The binder covered a surface of bacterial dihydrofolate reductase where hydrophobic and aromatic side chains on several strands lie between a basic stretch of helix and charged loops. All structures and binding outcomes described here were computed predictions, and none was measured experimentally.

Target sequence: MILSHIVAVSENEVIGKDNKLLWHFSEDLTYFKKRTSGKIMIMGRKTFDSLGKPLPKRFHIVISRSLINSNNDQVKYVSSLQDAYTLAEKMTLSDSWPEEVMIVGGGQIYKESLADTDFIYLTRIPGEFNGDIHYSLTLPKDFGLAYSQFSDAHPGLRYEIWSRERSSSED

Starting nanobody sequence: QVQLQESGGGLVQAGGSLRLSCAASGSTRRFALAGWYRQAPGKQREFVAISIFAINHYAGSVKGRFTISRDNAKNTVYLQMNSLEPEDTAVYYCNVLVRGRHYWGQGTQVTVSA

Here is the predicted structure of the unmutated complex.
């Protein structure tokens, strides 16, 4: 199982306010869909509720303090991040799902999972926003920048991909 | 341990094409990440192309001219370079990520003459 964050972050490290996005870039939504389609997603309950409905062609592992049975074949509730990992790992070993598992928020889930994460798909949103949910742009030192490109359509918008790098001595 | 063997470099006239290959041995695992970087004399190494979980990205200077691809059965990564320019002259390195570790090839020289 390979764990990846996918997140859009403002210049002042804001990712949202009151469980809402503070910006609307259709290009970034298209990128999110491209990276998450056909994959397992892990998210907090508030993030899941903000979707309105489960997204098509994706499996949703939803972390909730209350266990909820779902009638939807694409949704499973679990009580902890560790339970989400256990379920995701079982599913990826069955060869039914790609080995990359996408963590899609919210802020607490990103914080708790960062130490376990192999990739960060980071969209840098131009400007500063007044928000209460944050993601640190000071990444752990063992992450290296694998890709960075400004959007042609929105010059301030930048897509980065970070990978966790290991030296042979740190293995 | 993964070992990478780059090939396909050489001398080519401007406007010509080359295909670089990077064959992996020592591990048969599929690459989560595979990429090509280059370094011209007196310059820093720069990103050229990367494939991450089968989604490809390119540096602006090569977009539309270069194509990264893979053959998973051969554990080989390719860089097709078309419409080559003298500014593409560099040592080209492949990089792959296998089981949380990055491996680098020794590099292959590409020289584009006017």

Numbering runs sequentially along each chain, without an antibody scheme. Initially, the binder's CDR2 lay across the target's strands and reached its helix at K34 and R35. Framework residues Y37 and F47 met target A146 and Y147, while A32 in CDR1 and L97 in CDR3 rested on target F119. Each trial altered the baseline, meaning the best design so far.

The first trial examined G100P, which left predicted binding essentially unaffected. This CDR3 glycine had only grazed target R164, E165 and R166. Proline lay against R166, their backbones hydrogen bonded, and binder R99 gained a salt bridge to target D118. The added contacts brought no clear benefit, so glycine stayed.

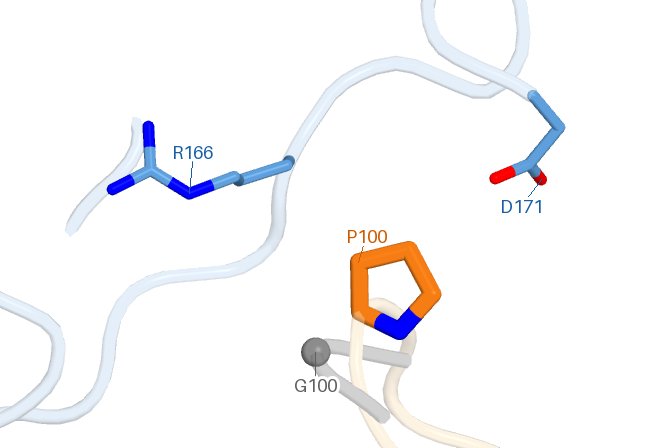
G100P near target R166 and D171, with the old side chain gray, the new one orange and target residues blue. Throughout, dashed lines are the polar contacts of just the one model drawn; the text follows the consensus of the predictions, so the two can differ.

When F53R+L97E was evaluated, the binder was predicted to bind far more weakly than the baseline. F53 in CDR2 had touched target I2, E100 and F119, and L97 had also covered F119. The variant could not be placed reliably. Putting charges on a largely hydrophobic patch was a plausible cause, though neither substitution was tested alone.

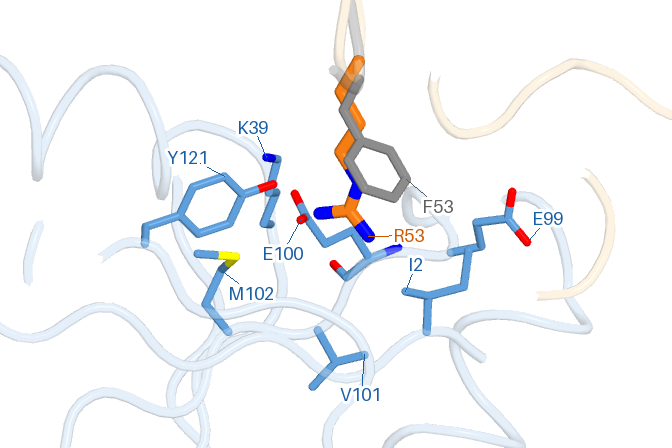
F53R, laid onto the earlier design's pose, near target I2, K39, E100 and Y121.

With I52V+H57M, the modelled binder gripped the target better. The smaller valine kept isoleucine's backbone hydrogen bond to target R35 and its contact with Y121 and I161. Methionine gave up histidine's hydrogen bonds to target R35 and Y147 and its contact with I161, settling against Y31 and Y147. Binder F47 also reached target Q149. Hydrophobic fit in CDR2 may have outweighed the lost bonds, but the credit could not be divided. Both substitutions entered the baseline.

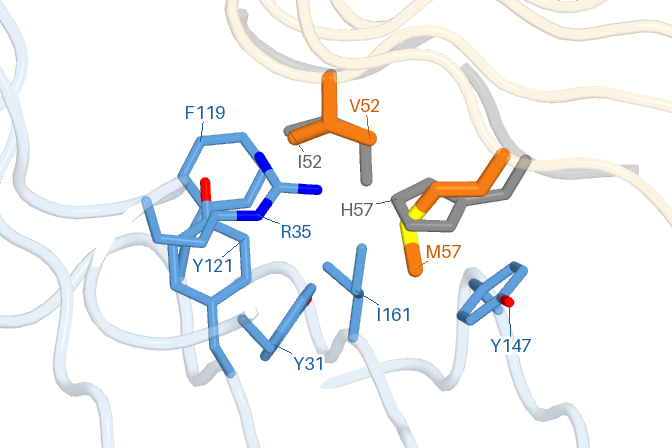
I52V+H57M among target Y31, R35, Y121, Y147 and I161.

The computed verdict on I50W+R99E was much worse binding. I50 in CDR2 had sat against target A146 and Y147, whereas R99 in CDR3 had only brushed target R166 and D171. No dependable arrangement emerged for the variant, so crowding by the large tryptophan remained a guess.

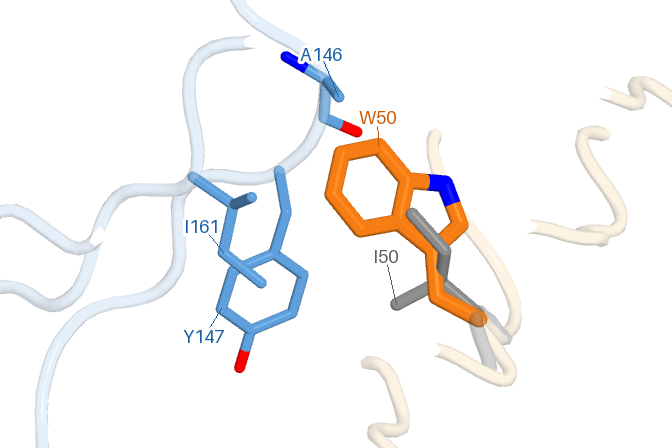
I50W, overlaid on the earlier design's pose, beside target A146, Y147 and I161.

If the binder carried M57F+R99F, binding was expected to be far poorer. A rigid ring might not have fitted where flexible M57 met target Y31 and Y147. However, the binder's placement was uncertain, and the change at the loosely engaged R99 could also have contributed.

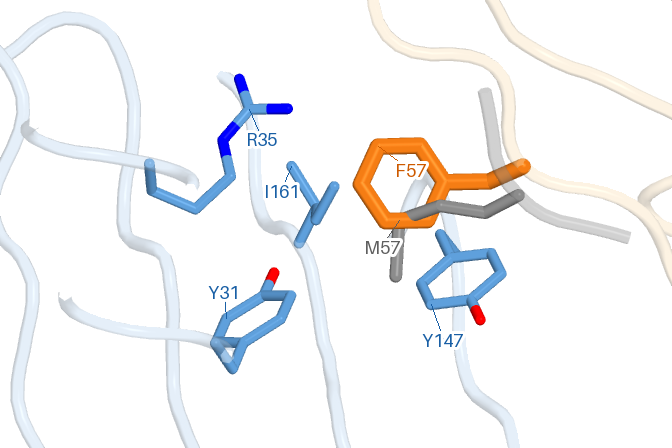
M57F near target Y31, R35, Y147 and I161.

Following R99E+R101T, the complex was predicted to be about equally stable, and the baseline stood. Glutamate at 99 made no lasting contact, while threonine at 101 traded arginine's contact with target S168 for a faint touch on R166. Both CDR3 positions appeared peripheral, which cast suspicion on I50W in the earlier pair without isolating it.

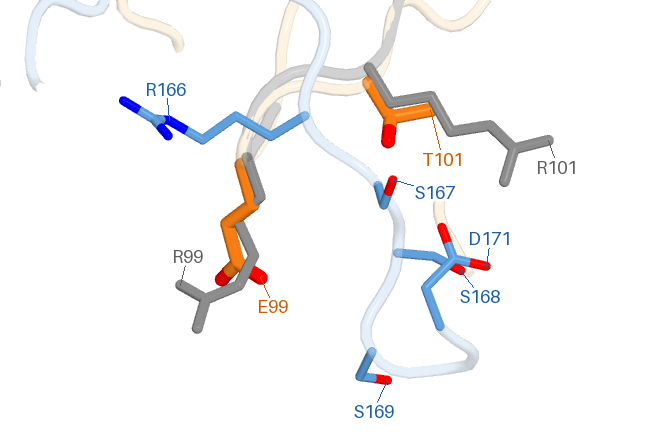
R99E+R101T near target R166, S168 and D171.

Next I50R was examined, and predicted binding was greatly diminished. Arginine hydrogen bonded to the backbone of target A146 but lost isoleucine's contact with Y147, and the binder shifted. Its Y37 lost a hydrogen bond to target A146, and its F47 left target Y147 and Q149. A long, charged side chain here apparently dislodged the neighbouring framework.

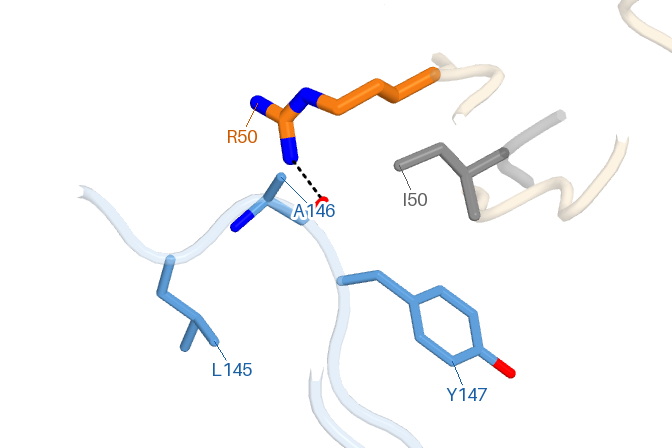
I50R beside target L145, A146 and Y147.

On evaluation, L97Y was predicted to bind more strongly than the baseline. Leucine had contacted only target F119. Tyrosine kept that contact, extended to S163 and R164, and hydrogen bonded to the R164 backbone. Meanwhile, binder M57 moved from target Y31 to I161. A ring with a polar tip seemed well suited to a hydrophobic patch bordered by available backbone, and Y97 was carried forward.

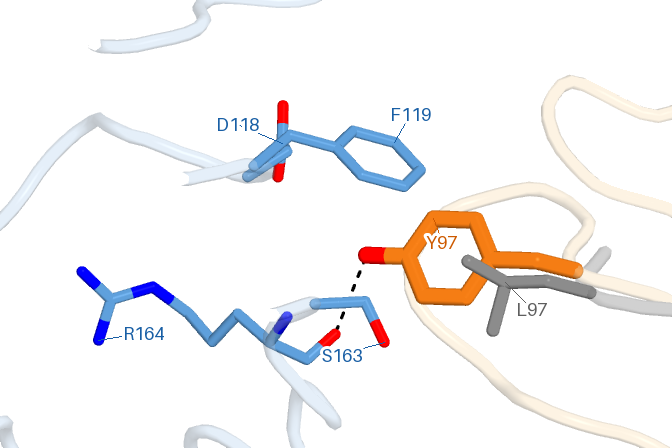
L97Y with target D118, F119, S163 and R164.

With I50L, the modelled grip was about the same. Isoleucine touched target A146 in this baseline, and leucine touched Y147 instead. The site seemed to accept either shape of a medium aliphatic side chain, and I50 was retained.

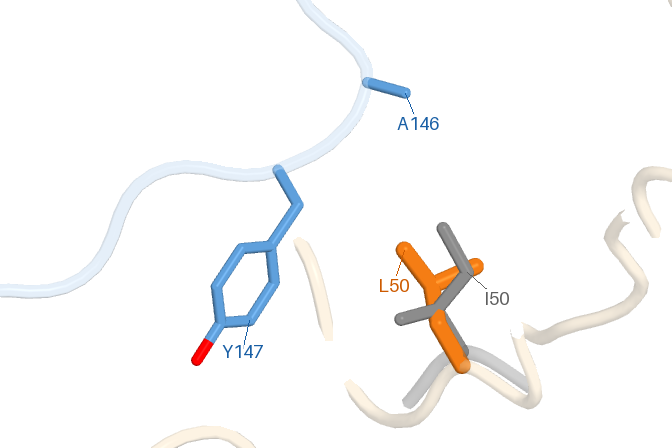
I50L next to target A146 and Y147.

For V52E+R101Y, the verdict was sharply worsened predicted binding. Glutamate formed a salt bridge with target R35 and a hydrogen bond to Y121, but lacked valine's backbone bond to R35 and approached the negative E100. Tyrosine at 101 exchanged target S168 for R166 and E170. Confining a carboxylate among hydrophobic residues near a like charge may have cost more than the salt bridge returned, although the substitutions were not separated.

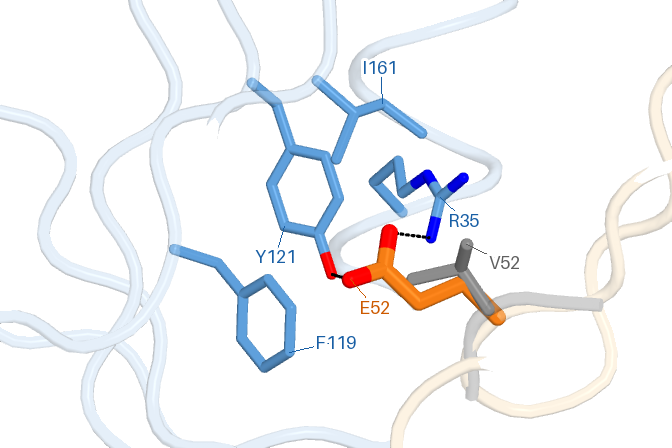
V52E among target R35, F119, Y121 and I161.

If G100R was made, binding was expected to be better. Glycine by now shared a backbone hydrogen bond with target R166. Arginine preserved it, lay against target D118 and R166, and added a salt bridge to D118 and a hydrogen bond to the M1 backbone. These gains apparently outweighed the nearby positive charge of R166 and the loss of contacts from binder L33 and R101. R100 joined the baseline.

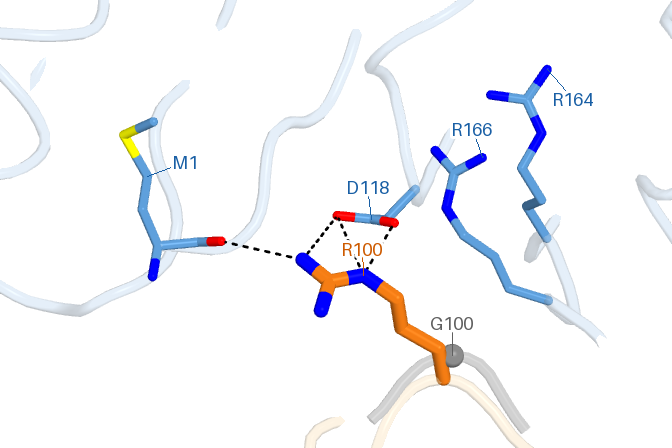
G100R with target M1, D118, R164 and R166.

Following A32I+I55W, the computed complex was far less stable. Both larger residues kept their partners and added another, target I2 for position 32 and target Y31 for position 55. However, binder V52 lost its backbone bond to target R35 and its contact with Y121, and binder I50 left target A146. Extra bulk at either site may have lifted CDR2 out of place.

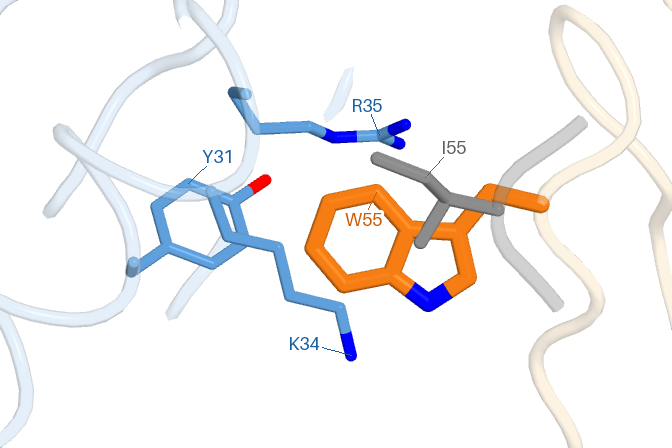
I55W beside target Y31, K34 and R35.

When Y97H was examined, predicted binding was diminished. Histidine retained tyrosine's contacts with target F119 and S163 and the bond to the R164 backbone, but no longer rested against R164. Binder R100 and H102 also lost hydrogen bonds to target M1 and E165, respectively. The smaller ring perhaps supported CDR3 less well.

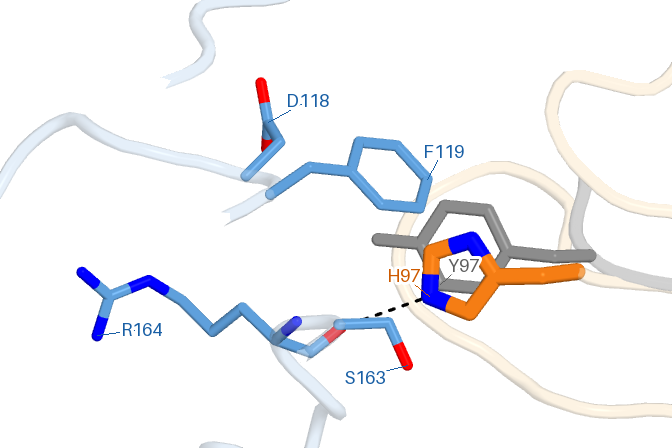
Y97H with target D118, F119, S163 and R164.

Evaluation of I55L+R100T predicted weaker binding than the baseline. Leucine met target K34 and R35 as isoleucine had. Threonine kept the backbone bond with target R166 but lost arginine's links to D118 and M1, and a new salt bridge from binder K63 to target D152 did not rescue the variant. The shorter reach at 100 was a possible cause, but I55L could not be excluded.

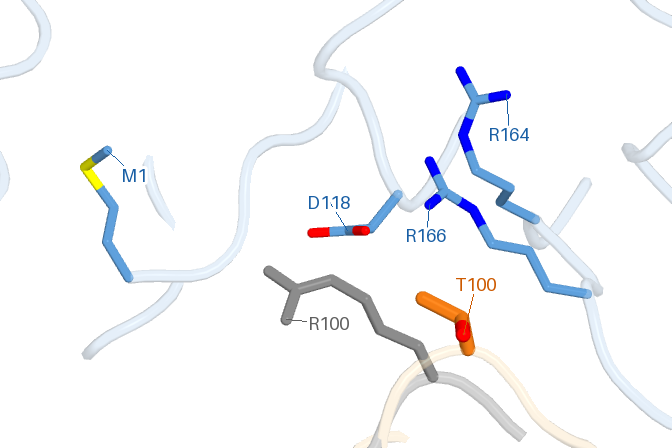
R100T near target M1, D118, R164 and R166.

With Y97H+R100Y, the modelled binder gripped far worse. H97 again lay less fully against the target. Y100 contacted target D118 and R164 through R166, but replaced the D118 salt bridge with a hydrogen bond and lost the bond to M1. Since Y97H alone had cost less, removing the positive charge at 100 probably deepened the loss.

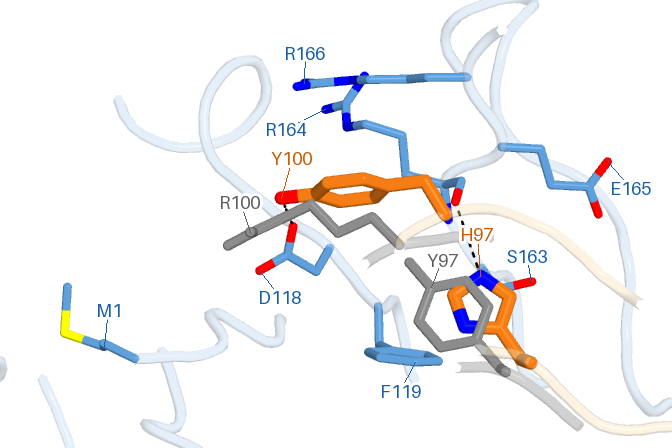
Y97H+R100Y among target D118, F119, S163, R164 and R166.

The predicted verdict on M57I was worsened binding. Methionine had spanned target Y147 and I161, whereas isoleucine reached only Y147. Binder I50 also lost target A146, and binder R100 its bond to target M1. Hydrophobicity alone seemed insufficient at 57, where a longer, unbranched chain may have fitted better.

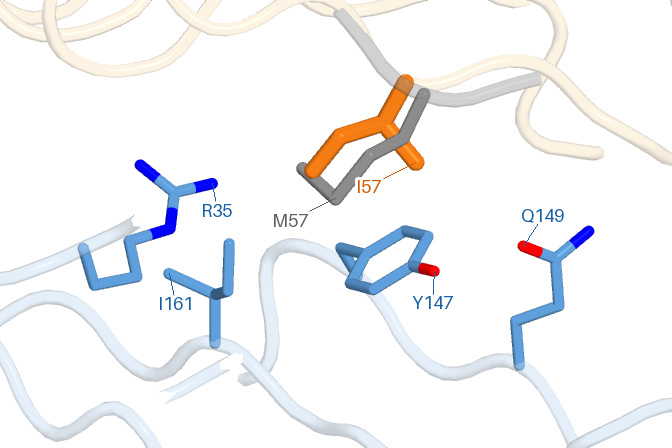
M57I near target R35, Y147, Q149 and I161.

If R101I was introduced, binding was expected to be comparable. Arginine had skimmed target E165 and R166, and isoleucine settled against R166. Binder R99 gained a hydrogen bond while R100 and H102 each gave one up. The changes may have offset one another, and R101 stayed.

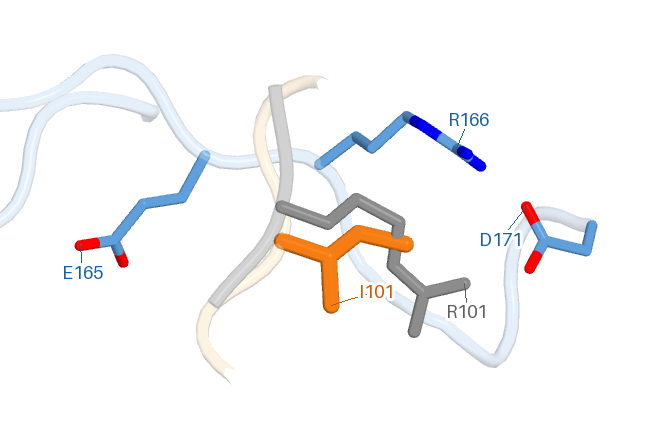
R101I beside target E165, R166 and D171.

The best design overall carried I52V+H57M+L97Y+G100R. It was predicted to bind far better than the starting nanobody, with a confidently modelled interface.

Final sequence: QVQLQESGGGLVQAGGSLRLSCAASGSTRRFALAGWYRQAPGKQREFVAISVFAINMYAGSVKGRFTISRDNAKNTVYLQMNSLEPEDTAVYYCNVYVRRRHYWGQGTQVTVSA

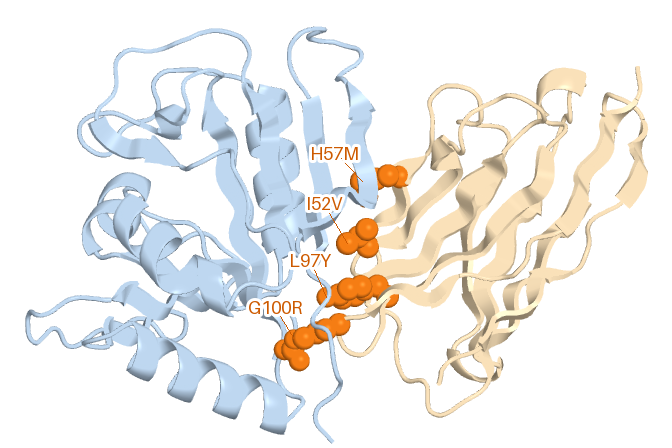
The whole final complex, with the target pale blue, the binder pale orange and the side chains of I52V+H57M+L97Y+G100R as orange spheres.

Against this target, the predictions favored a closely fitted, hydrophobic CDR2: isoleucine or leucine at 50 by target A146 and Y147, valine at 52 with its backbone bonded to target R35, and flexible methionine at 57 across target Y147 and I161. Binder A32, Y37, F47, F53, I55 and H102 supplied the surrounding contacts. In CDR3, they favored tyrosine at 97, covering target F119 while bonding to the R164 backbone, and arginine at 100, reaching target D118. Positions 99 and 101 appeared more forgiving. The predictions disfavored variants that put charge into the hydrophobic centre, added bulky rings to CDR2, or shortened the side chains at 97 and 100, even when new contacts appeared.